The binder covers a largely helical surface of the target, a PadR N-terminal domain-containing transcription regulator from Eubacteriales incertae sedis. This surface combines exposed tyrosines, a proline and a glycine with charged side chains from the neighbouring helix turns, strands and loops.

Target sequence: MVQERNNFKLGTVEMLVLSLLSQKDLYGYEISLLLKDLSAGSFVVPEGSLYPILYKLEDKKHITSHSVQIGKRRVRKYYHIEGTGIERLNQLLSEYRLIADSIELILAANLLDEKGD

The starting binder is a three-helix miniprotein of 64 residues: SEEFDSAVERFRFFLEEIADFVPPEDVREVLQEVLRNFEEYFGDDEDLVGKFREIAEEFLEEIA

Modelled complex:
Amino acid sequence: MVQERNNFKLGTVEMLVLSLLSQKDLYGYEISLLLKDLSAGSFVVPEGSLYPILYKLEDKKHITSHSVQIGKRRVRKYYHIEGTGIERLNQLLSEYRLIADSIELILAANLLDEKGD
Amino acid sequence: SEEFDSAVERFRFFLEEIADFVPPEDVREVLQEVLRNFEEYFGDDEDLVGKFREIAEEFLEEIA
């Protein structure tokens, strides 16, 4: 049921992940926590959705990763944004700004009060 | 192939993070969602998705 809104949020998740990584290297769970905490709980990305997004970003060379051993059998994977990732982030921000401005214009319209404006 | 092996290795790294941070009782649900998203991304690459499922099931048995 919650999946019905994934397309809207999924389009912005990539942008927000890249924005966080543009500030510092982070590991996947940390990204999930930051998205939730910085949005005061309103923007939650389940781990099942977040890890595939990170995979796609790395596959496209927008981010890279490095592993840190945190015990004998445990590895933590930190992500790092690359130049093409910064370019992708700027493109996504521009697209978001345009859509947000367009939505505000449409939401501000009052067809009934205009009487045929 | 190198692409196949690379994808499998990257999937194994995601499992390690899941083991560190996802409560064991939630792992199966998280893995099913991960697999569904990878099915979308890889389309009809049944060999790769099948390998991911195999690895995920082995992982679930190991932590049981």
């Amino acid at each position: 049921m919650v999946q019905e809104r994934n397309n809207f949020k999924l389009g912005t998740v990539e942008m927000l992940v890249l924005s966080l990584l543009s500030q510092k290297d982070l590991y996947g769970y940390e990204i999930s926590l930051l998205l939730k905490d910085l949005s005061a709980g309103s923007f939650v990305v389940p781990e099942g959705s977040l890890y595939p997004i990170l995979y796609k970003l790395e596959d496209k060379k927008h981010i890279t990763s490095h592993s840190v051993q945190i015990g004998k059998r445990r590895v933590r994977k930190y992500y790092h944004i690359e130049g093409t990732g910064i370019e992708r982030l700027n493109q996504l921000l521009s697209e978001y700004r345009l859509i947000a401005d367009s939505i505000e214009l449409i939401l501000a319209a009052n067809l009934l009060d205009e009487k045929g404006d | 192939s190198e692409e196949f092996d690379s994808a499998v290795e990257r999937f194994r790294f995601f499992l390690e993070e899941i083991a560190d941070f996802v409560p064991p009782e939630d792992v199966r649900e998280v893995l099913q969602e991960v697999l569904r998203n990878f099915e979308e991304y890889f389309g009809d690459d049944e060999d790769l998705v099948g390998k991911f499922r195999e690895i995920a099931e082995e992982f679930l048995e190991e932590i049981a």

Its first two helices lie across the target's G48, Y51, P52 and Y55, with the first also reaching the target's Y29, E58 and R74. All structures and outcomes below are computed predictions, and experiments might show otherwise.

## Round 1: F13D/I18M/F38W/F42V

With F13D/I18M/F38W/F42V, predicted binding comes out weaker than for the starting design. The binder's F13 originally touches target V75, I18 touches Y51, and F38 and F42 both meet Y55. The variant has no reliable pose, and the loss cannot be assigned to any one mutation.

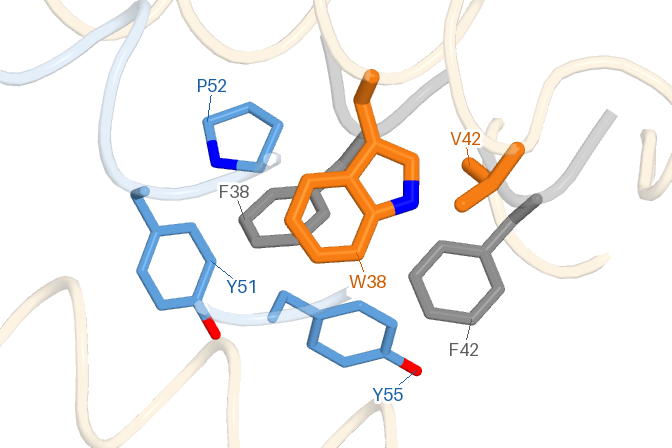
F38W and F42V beside target Y51, P52 and Y55, with old side chains gray, new ones orange and target residues blue. Only one of the repeated predictions is pictured each time, with dashes for its possible hydrogen bonds; the description keeps to bonds found in a majority of the models.

## Round 2: E62Q

Predicted binding after E62Q remains comparable. Neither side chain makes a steady contact with the target from this position in the binder's third helix, which probably explains why removing the charge matters little. The starting design is retained.

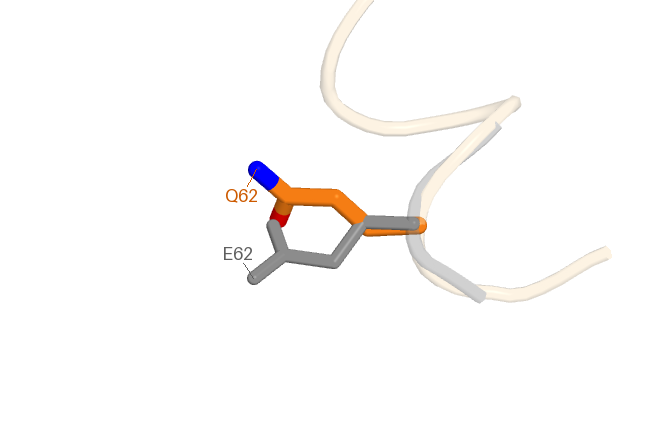
E62Q, with the old binder laid onto the new pose and no target residue near enough to draw.

## Round 3: I18Y

The model places I18Y below the starting design. Isoleucine in the binder's first helix rests against target Y51, whereas the tyrosine variant cannot be placed with confidence. A larger ring with a polar tip may fit poorly here.

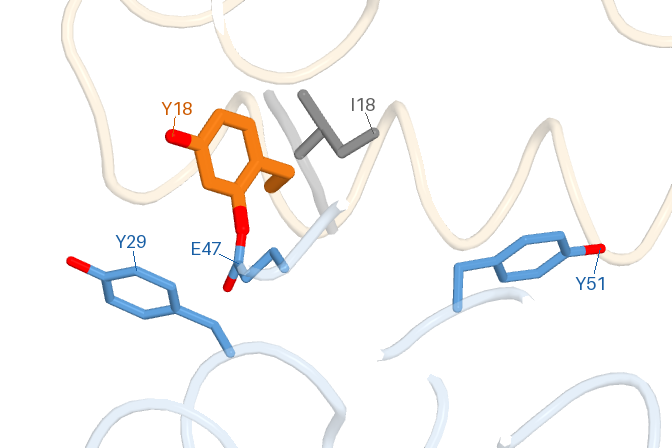
I18Y with target Y29, E47 and Y51.

## Round 4: R10Y/E16D/V30G/N37E

With R10Y/E16D/V30G/N37E, computed binding is weaker than for the start. Binder R10 forms salt bridges with target E58 and D59, V30 touches E47, and N37 hydrogen-bonds to the G48 backbone; E16 has no steady partner. No dependable pose remains. Losing the positive charge or the amide, or putting glycine in a helix, could each contribute.

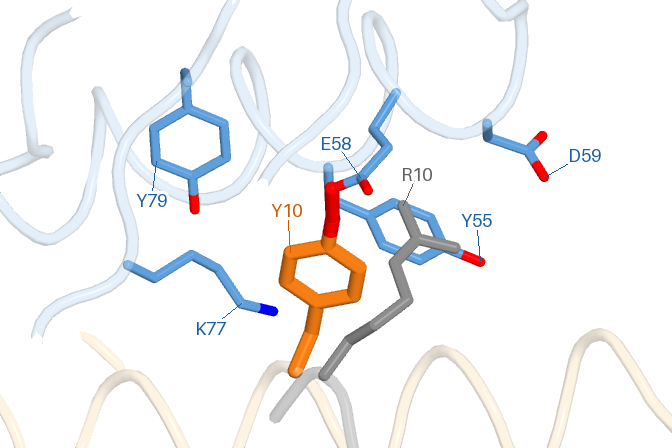
R10Y with target Y55, E58, D59, K77 and Y79.

## Round 5: F42M

Predicted binding after F42M improves, and the mutation is carried forward. Methionine, in the loop after the binder's second helix, keeps the contact with target Y55, and binder F52 now reaches that ring too. The flexible chain plausibly lets both residues settle around the tyrosine.

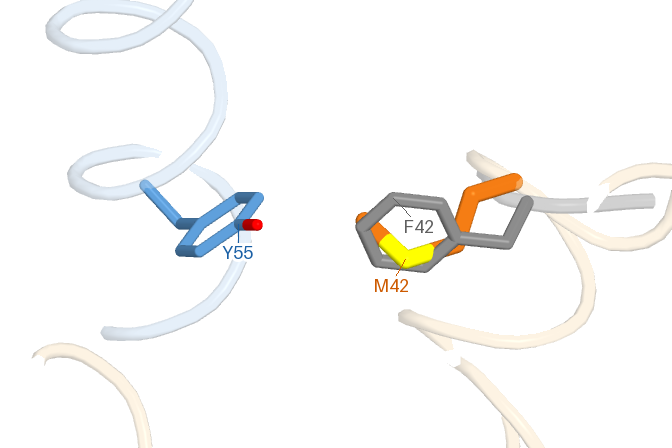
F42M beside target Y55.

## Round 6: E33V

The model places E33V far below the best design so far, which carries F42M. Glutamate in the binder's second helix lies against target G48, while valine leaves the pose uncertain. A short, branched side chain may lack the reach for this contact, and it is less suited to a helix.

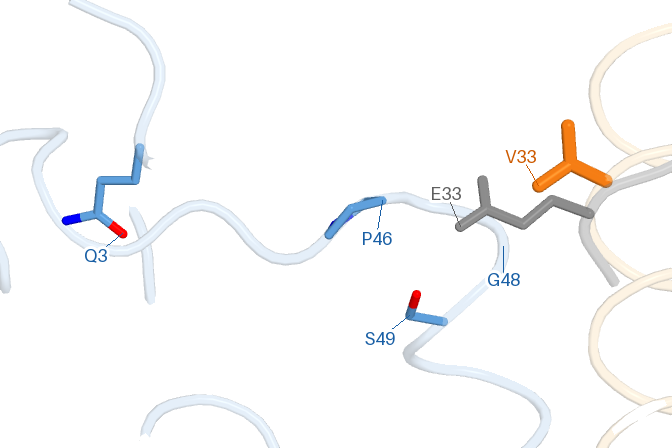
E33V with target P46, G48 and S49.

## Round 7: F14R

With F14R, predicted binding is much weaker than for the best design so far. Binder F14 contacts both Y51 and Y55 of the target, and no trustworthy pose survives its replacement. The site probably prefers an aromatic ring to a charged group that is costly to bury.

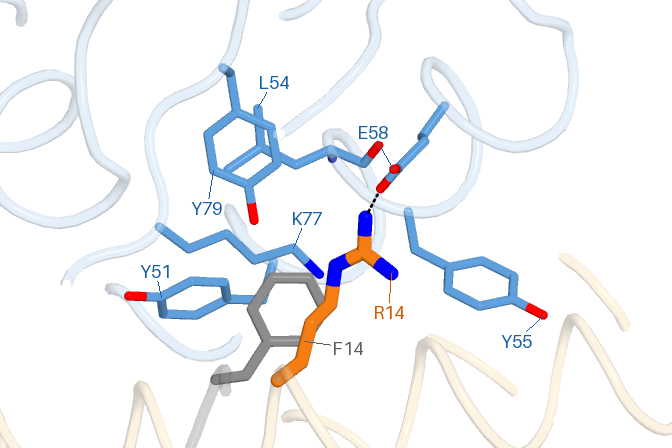
F14R with target Y51, Y55 and E58.

## Round 8: F52L

Computed binding after F52L deteriorates. Phenylalanine reaches target Y55 from the binder's third helix, but leucine makes no steady contact, and binder R10 also stops packing against target E58. Hydrophobic character alone seems insufficient without the ring's reach.

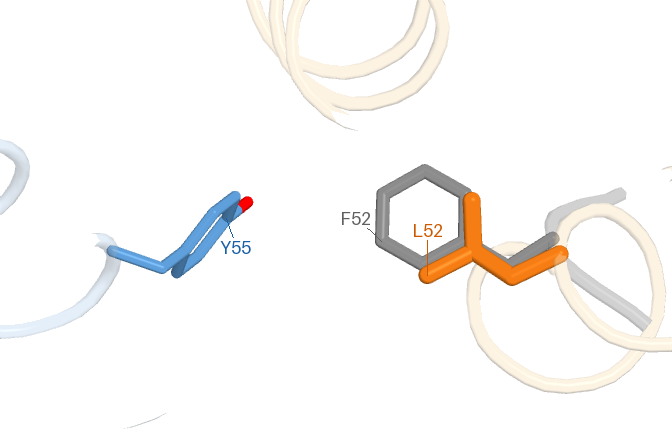
F52L beside target Y55.

## Round 9: F38V

The prediction for F38V falls far below the best design so far. From the binder's second helix, F38 covers target P52 and Y55, while the valine variant has no reliable pose. Proline and tyrosine both pack well against aromatic faces, and valine is probably too small to span them.

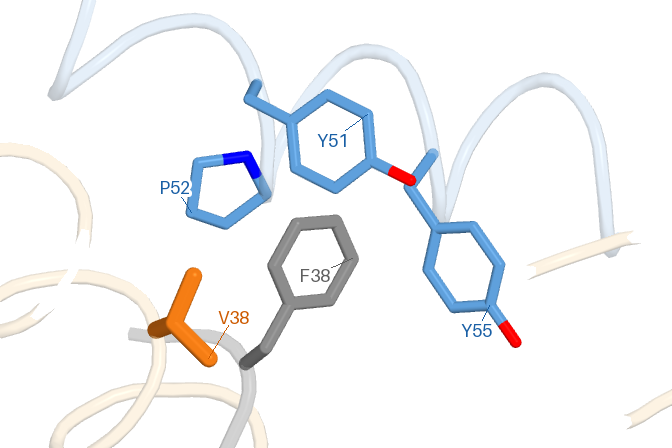
F38V with target Y51, P52 and Y55.

## Round 10: E17I

With E17I, modelled binding comes out much weaker. Binder E17 lies against target G28 and Y51 and hydrogen-bonds to Y51 and the Y29 backbone. Isoleucine cannot make side-chain hydrogen bonds, a likely reason why the pose becomes uncertain.

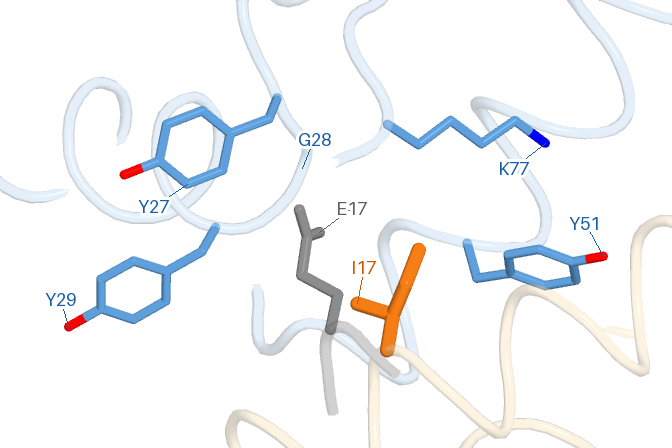
E17I with target G28, Y29 and Y51.

## Round 11: D20E

Predicted binding after D20E improves, so it joins F42M in the best design so far. Aspartate in the binder's first helix forms a salt bridge with target R74. Glutamate, one methylene longer, pairs with both R74 and R76, and binder F13 gains a contact with R76. The added reach appears to suit this basic patch.

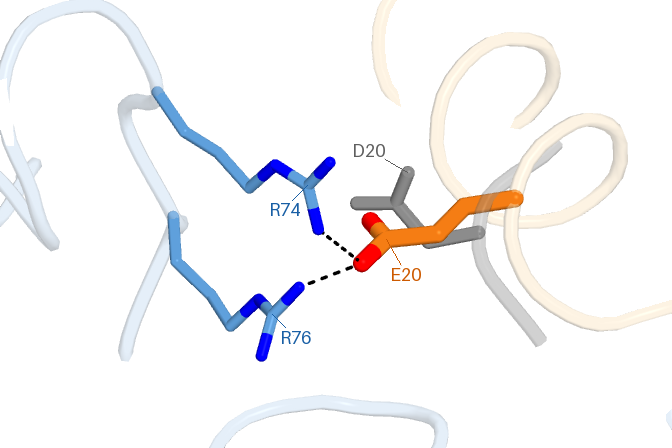
D20E with target R74 and R76.

## Round 12: V30S

The model ranks V30S below the best design so far. Binder V30 rests against target E47, whereas serine only grazes G48. Binder R10 trades its hydrogen bond to the target's Y55 backbone for one to the side chain and stops packing against E58, while binder E17 loses its bond to the Y29 backbone. These distant changes suggest a small shift of the binder.

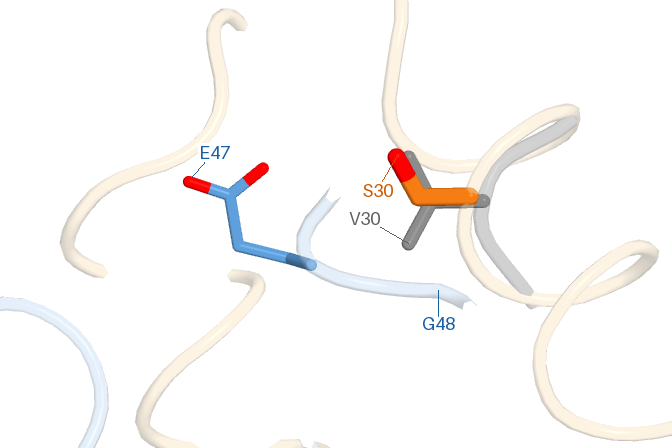
V30S with target E47 and G48.

## Round 13: A7M

With A7M, predicted binding is far weaker than for the best design so far. Alanine in the binder's first helix only brushes target Y55, and methionine makes fuller contact. However, binder Y41 loses its contact with Y55, and binder F13 its contact with target R76. The added bulk may crowd an already well-covered tyrosine.

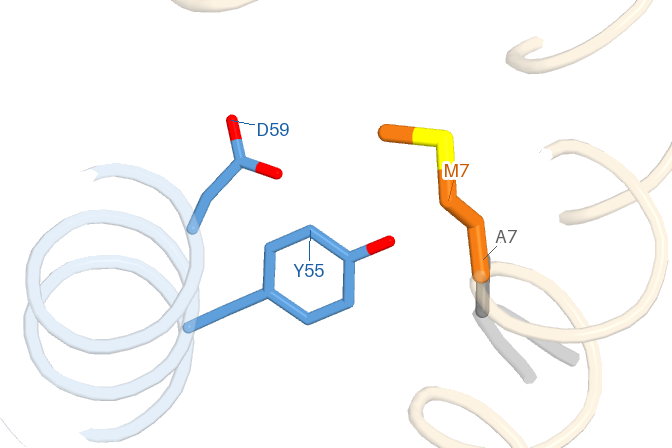
A7M with target Y55 and D59.

## Round 14: F13W/I18V/V34F/M42L

Computed binding after F13W/I18V/V34F/M42L deteriorates. Binder W13 keeps target K77 but exchanges R76 for V75, and F34 meets Y51 and P52 where valine met G48. V18 loses target Y51, and L42 loses Y55. Binder F14 and F52 also leave Y55, and F38 leaves P52. Thinner packing around Y55 may explain the result, though no single mutation can be blamed.

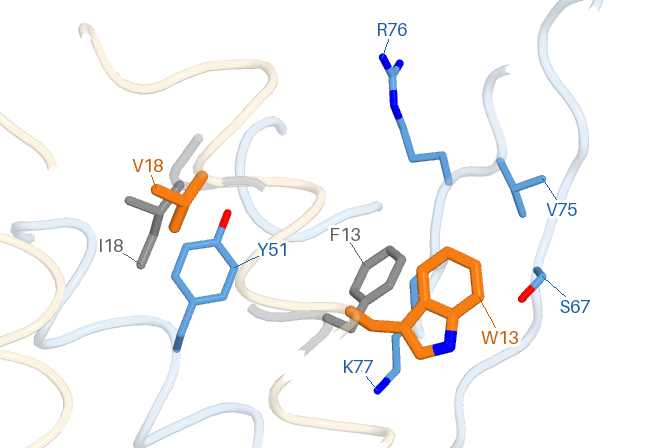
F13W and I18V with target Y51, V75, R76 and K77.

## Round 15: F13Y/E33D/V34R/F38I

The model places F13Y/E33D/V34R/F38I far below the best design so far. Beforehand, binder F13 touches target R76 and K77, E33 and V34 cover G48, E33 hydrogen-bonds to S49, and F38 spans P52 and Y55. No convincing pose remains. Shortening positions 33 and 38 echoes earlier rounds, but their separate effects here are unknown.

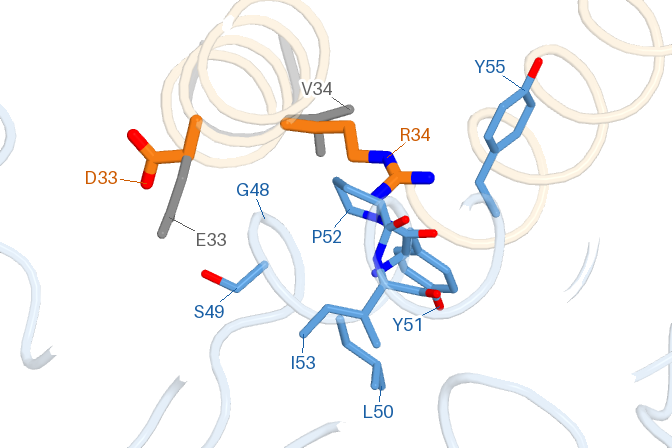
V34R and E33D, laid onto the earlier design's pose, with target G48, S49, Y51 and P52.

## Round 16: E20L/F21L/L48M/F52M

With E20L/F21L/L48M/F52M, predicted binding is much weaker, and the pose is uncertain. The mutations remove the binder's charge facing target R74 and R76, its F21 ring against Y27, Y29 and R76, and its F52 ring against Y55. Binder L48 has only a marginal contact with Y55. Any of the larger losses could matter.

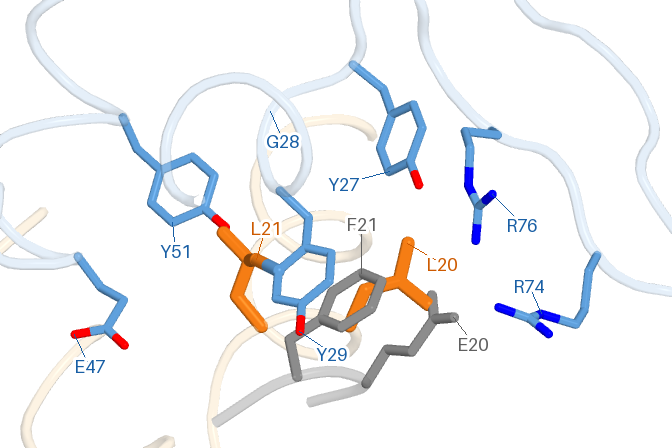
F21L and E20L with target Y27, Y29, R74 and R76.

## Round 17: F52N

Modelled binding after F52N deteriorates sharply. Like leucine, asparagine fails to hold target Y55. The binder also loses F13's contact with target R76 and the hydrogen bonds from E17 to the Y29 backbone and E33 to S49. Such scattered losses suggest that F52 also supports the binder's own helical packing, which a small polar residue would do poorly.

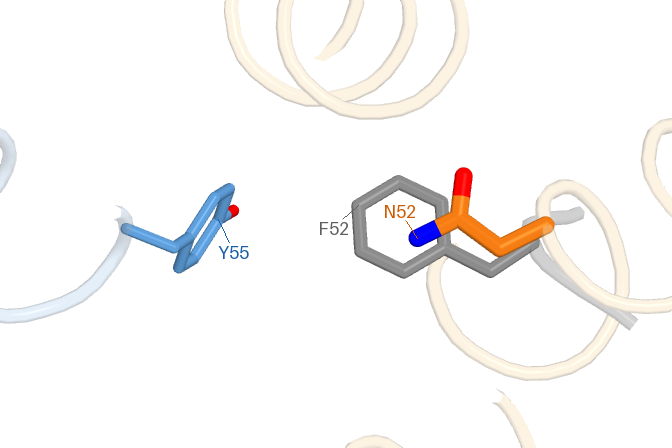
F52N beside target Y55.

## Round 18: R10K/F14Y/V30S/V34L

The prediction for R10K/F14Y/V30S/V34L stands above the best design so far, and all four mutations are kept. Binder K10 retains the salt bridge to target E58 and contact with Y55, though not arginine's backbone hydrogen bond. Y14 still meets both Y51 and Y55, and L34 extends valine's coverage of G48 to P52. S30 only skims E47 and G48.

Binder F13 and E20 both lose target R76, and E17 loses its bond to the Y29 backbone, so the contacts do not fully explain the gain. Because V30S is unfavorable alone, the other mutations probably offset or alter its effect, but none can be credited individually.

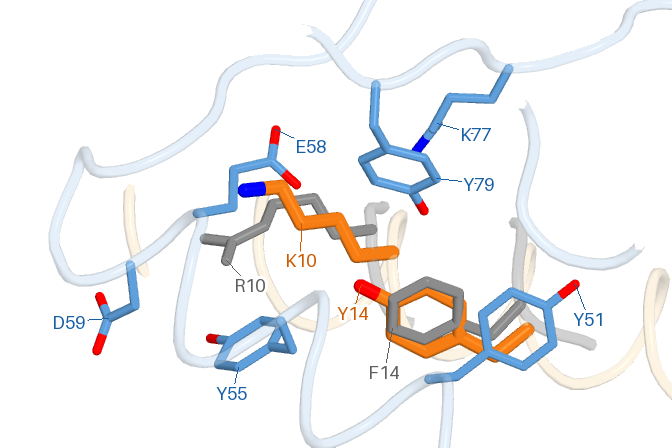
R10K and F14Y with target Y51, Y55 and E58.

## The best design overall

The final design carries R10K/F14Y/D20E/V30S/V34L/F42M. It has a confidently modelled interface and is predicted to bind far better than the start.

Final sequence: SEEFDSAVEKFRFYLEEIAEFVPPEDVRESLQELLRNFEEYMGDDEDLVGKFREIAEEFLEEIA

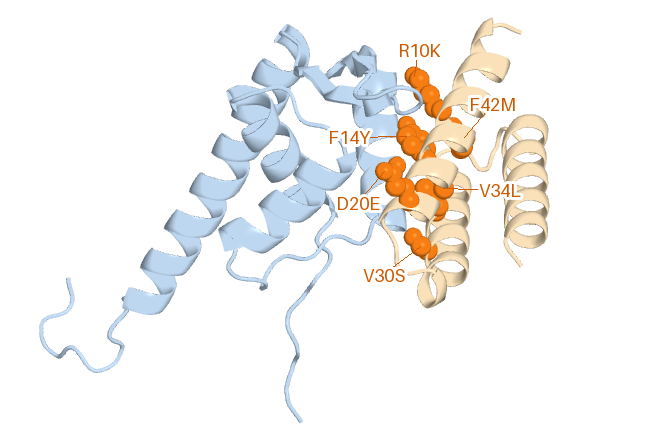
The final complex, with the target pale blue, the binder pale orange and side chains that differ from the start as orange spheres.

The predictions favor close, uncrowded packing around the target's Y51, P52 and Y55. On the binder, this means aromatic rings at 14, 38 and 52, methionine at 42 and a small residue at 7, although F52 has no steady target contact in the final model. Isoleucine at 18, leucine at 34 and the retained F21, N37 and Y41 are compatible with this arrangement, but only position 18 is tested alone.

Around that centre, the predictions favor binder glutamates at 17, 20 and 33, facing target Y51, R74 and S49 respectively. A positive residue at binder position 10 pairs with target E58 in every retained design. The changes to avoid are a charge at 14, smaller side chains at 38 or 52, added bulk at 7 or 18, branched hydrophobic replacements at 17 or 33, and serine at 30 on its own.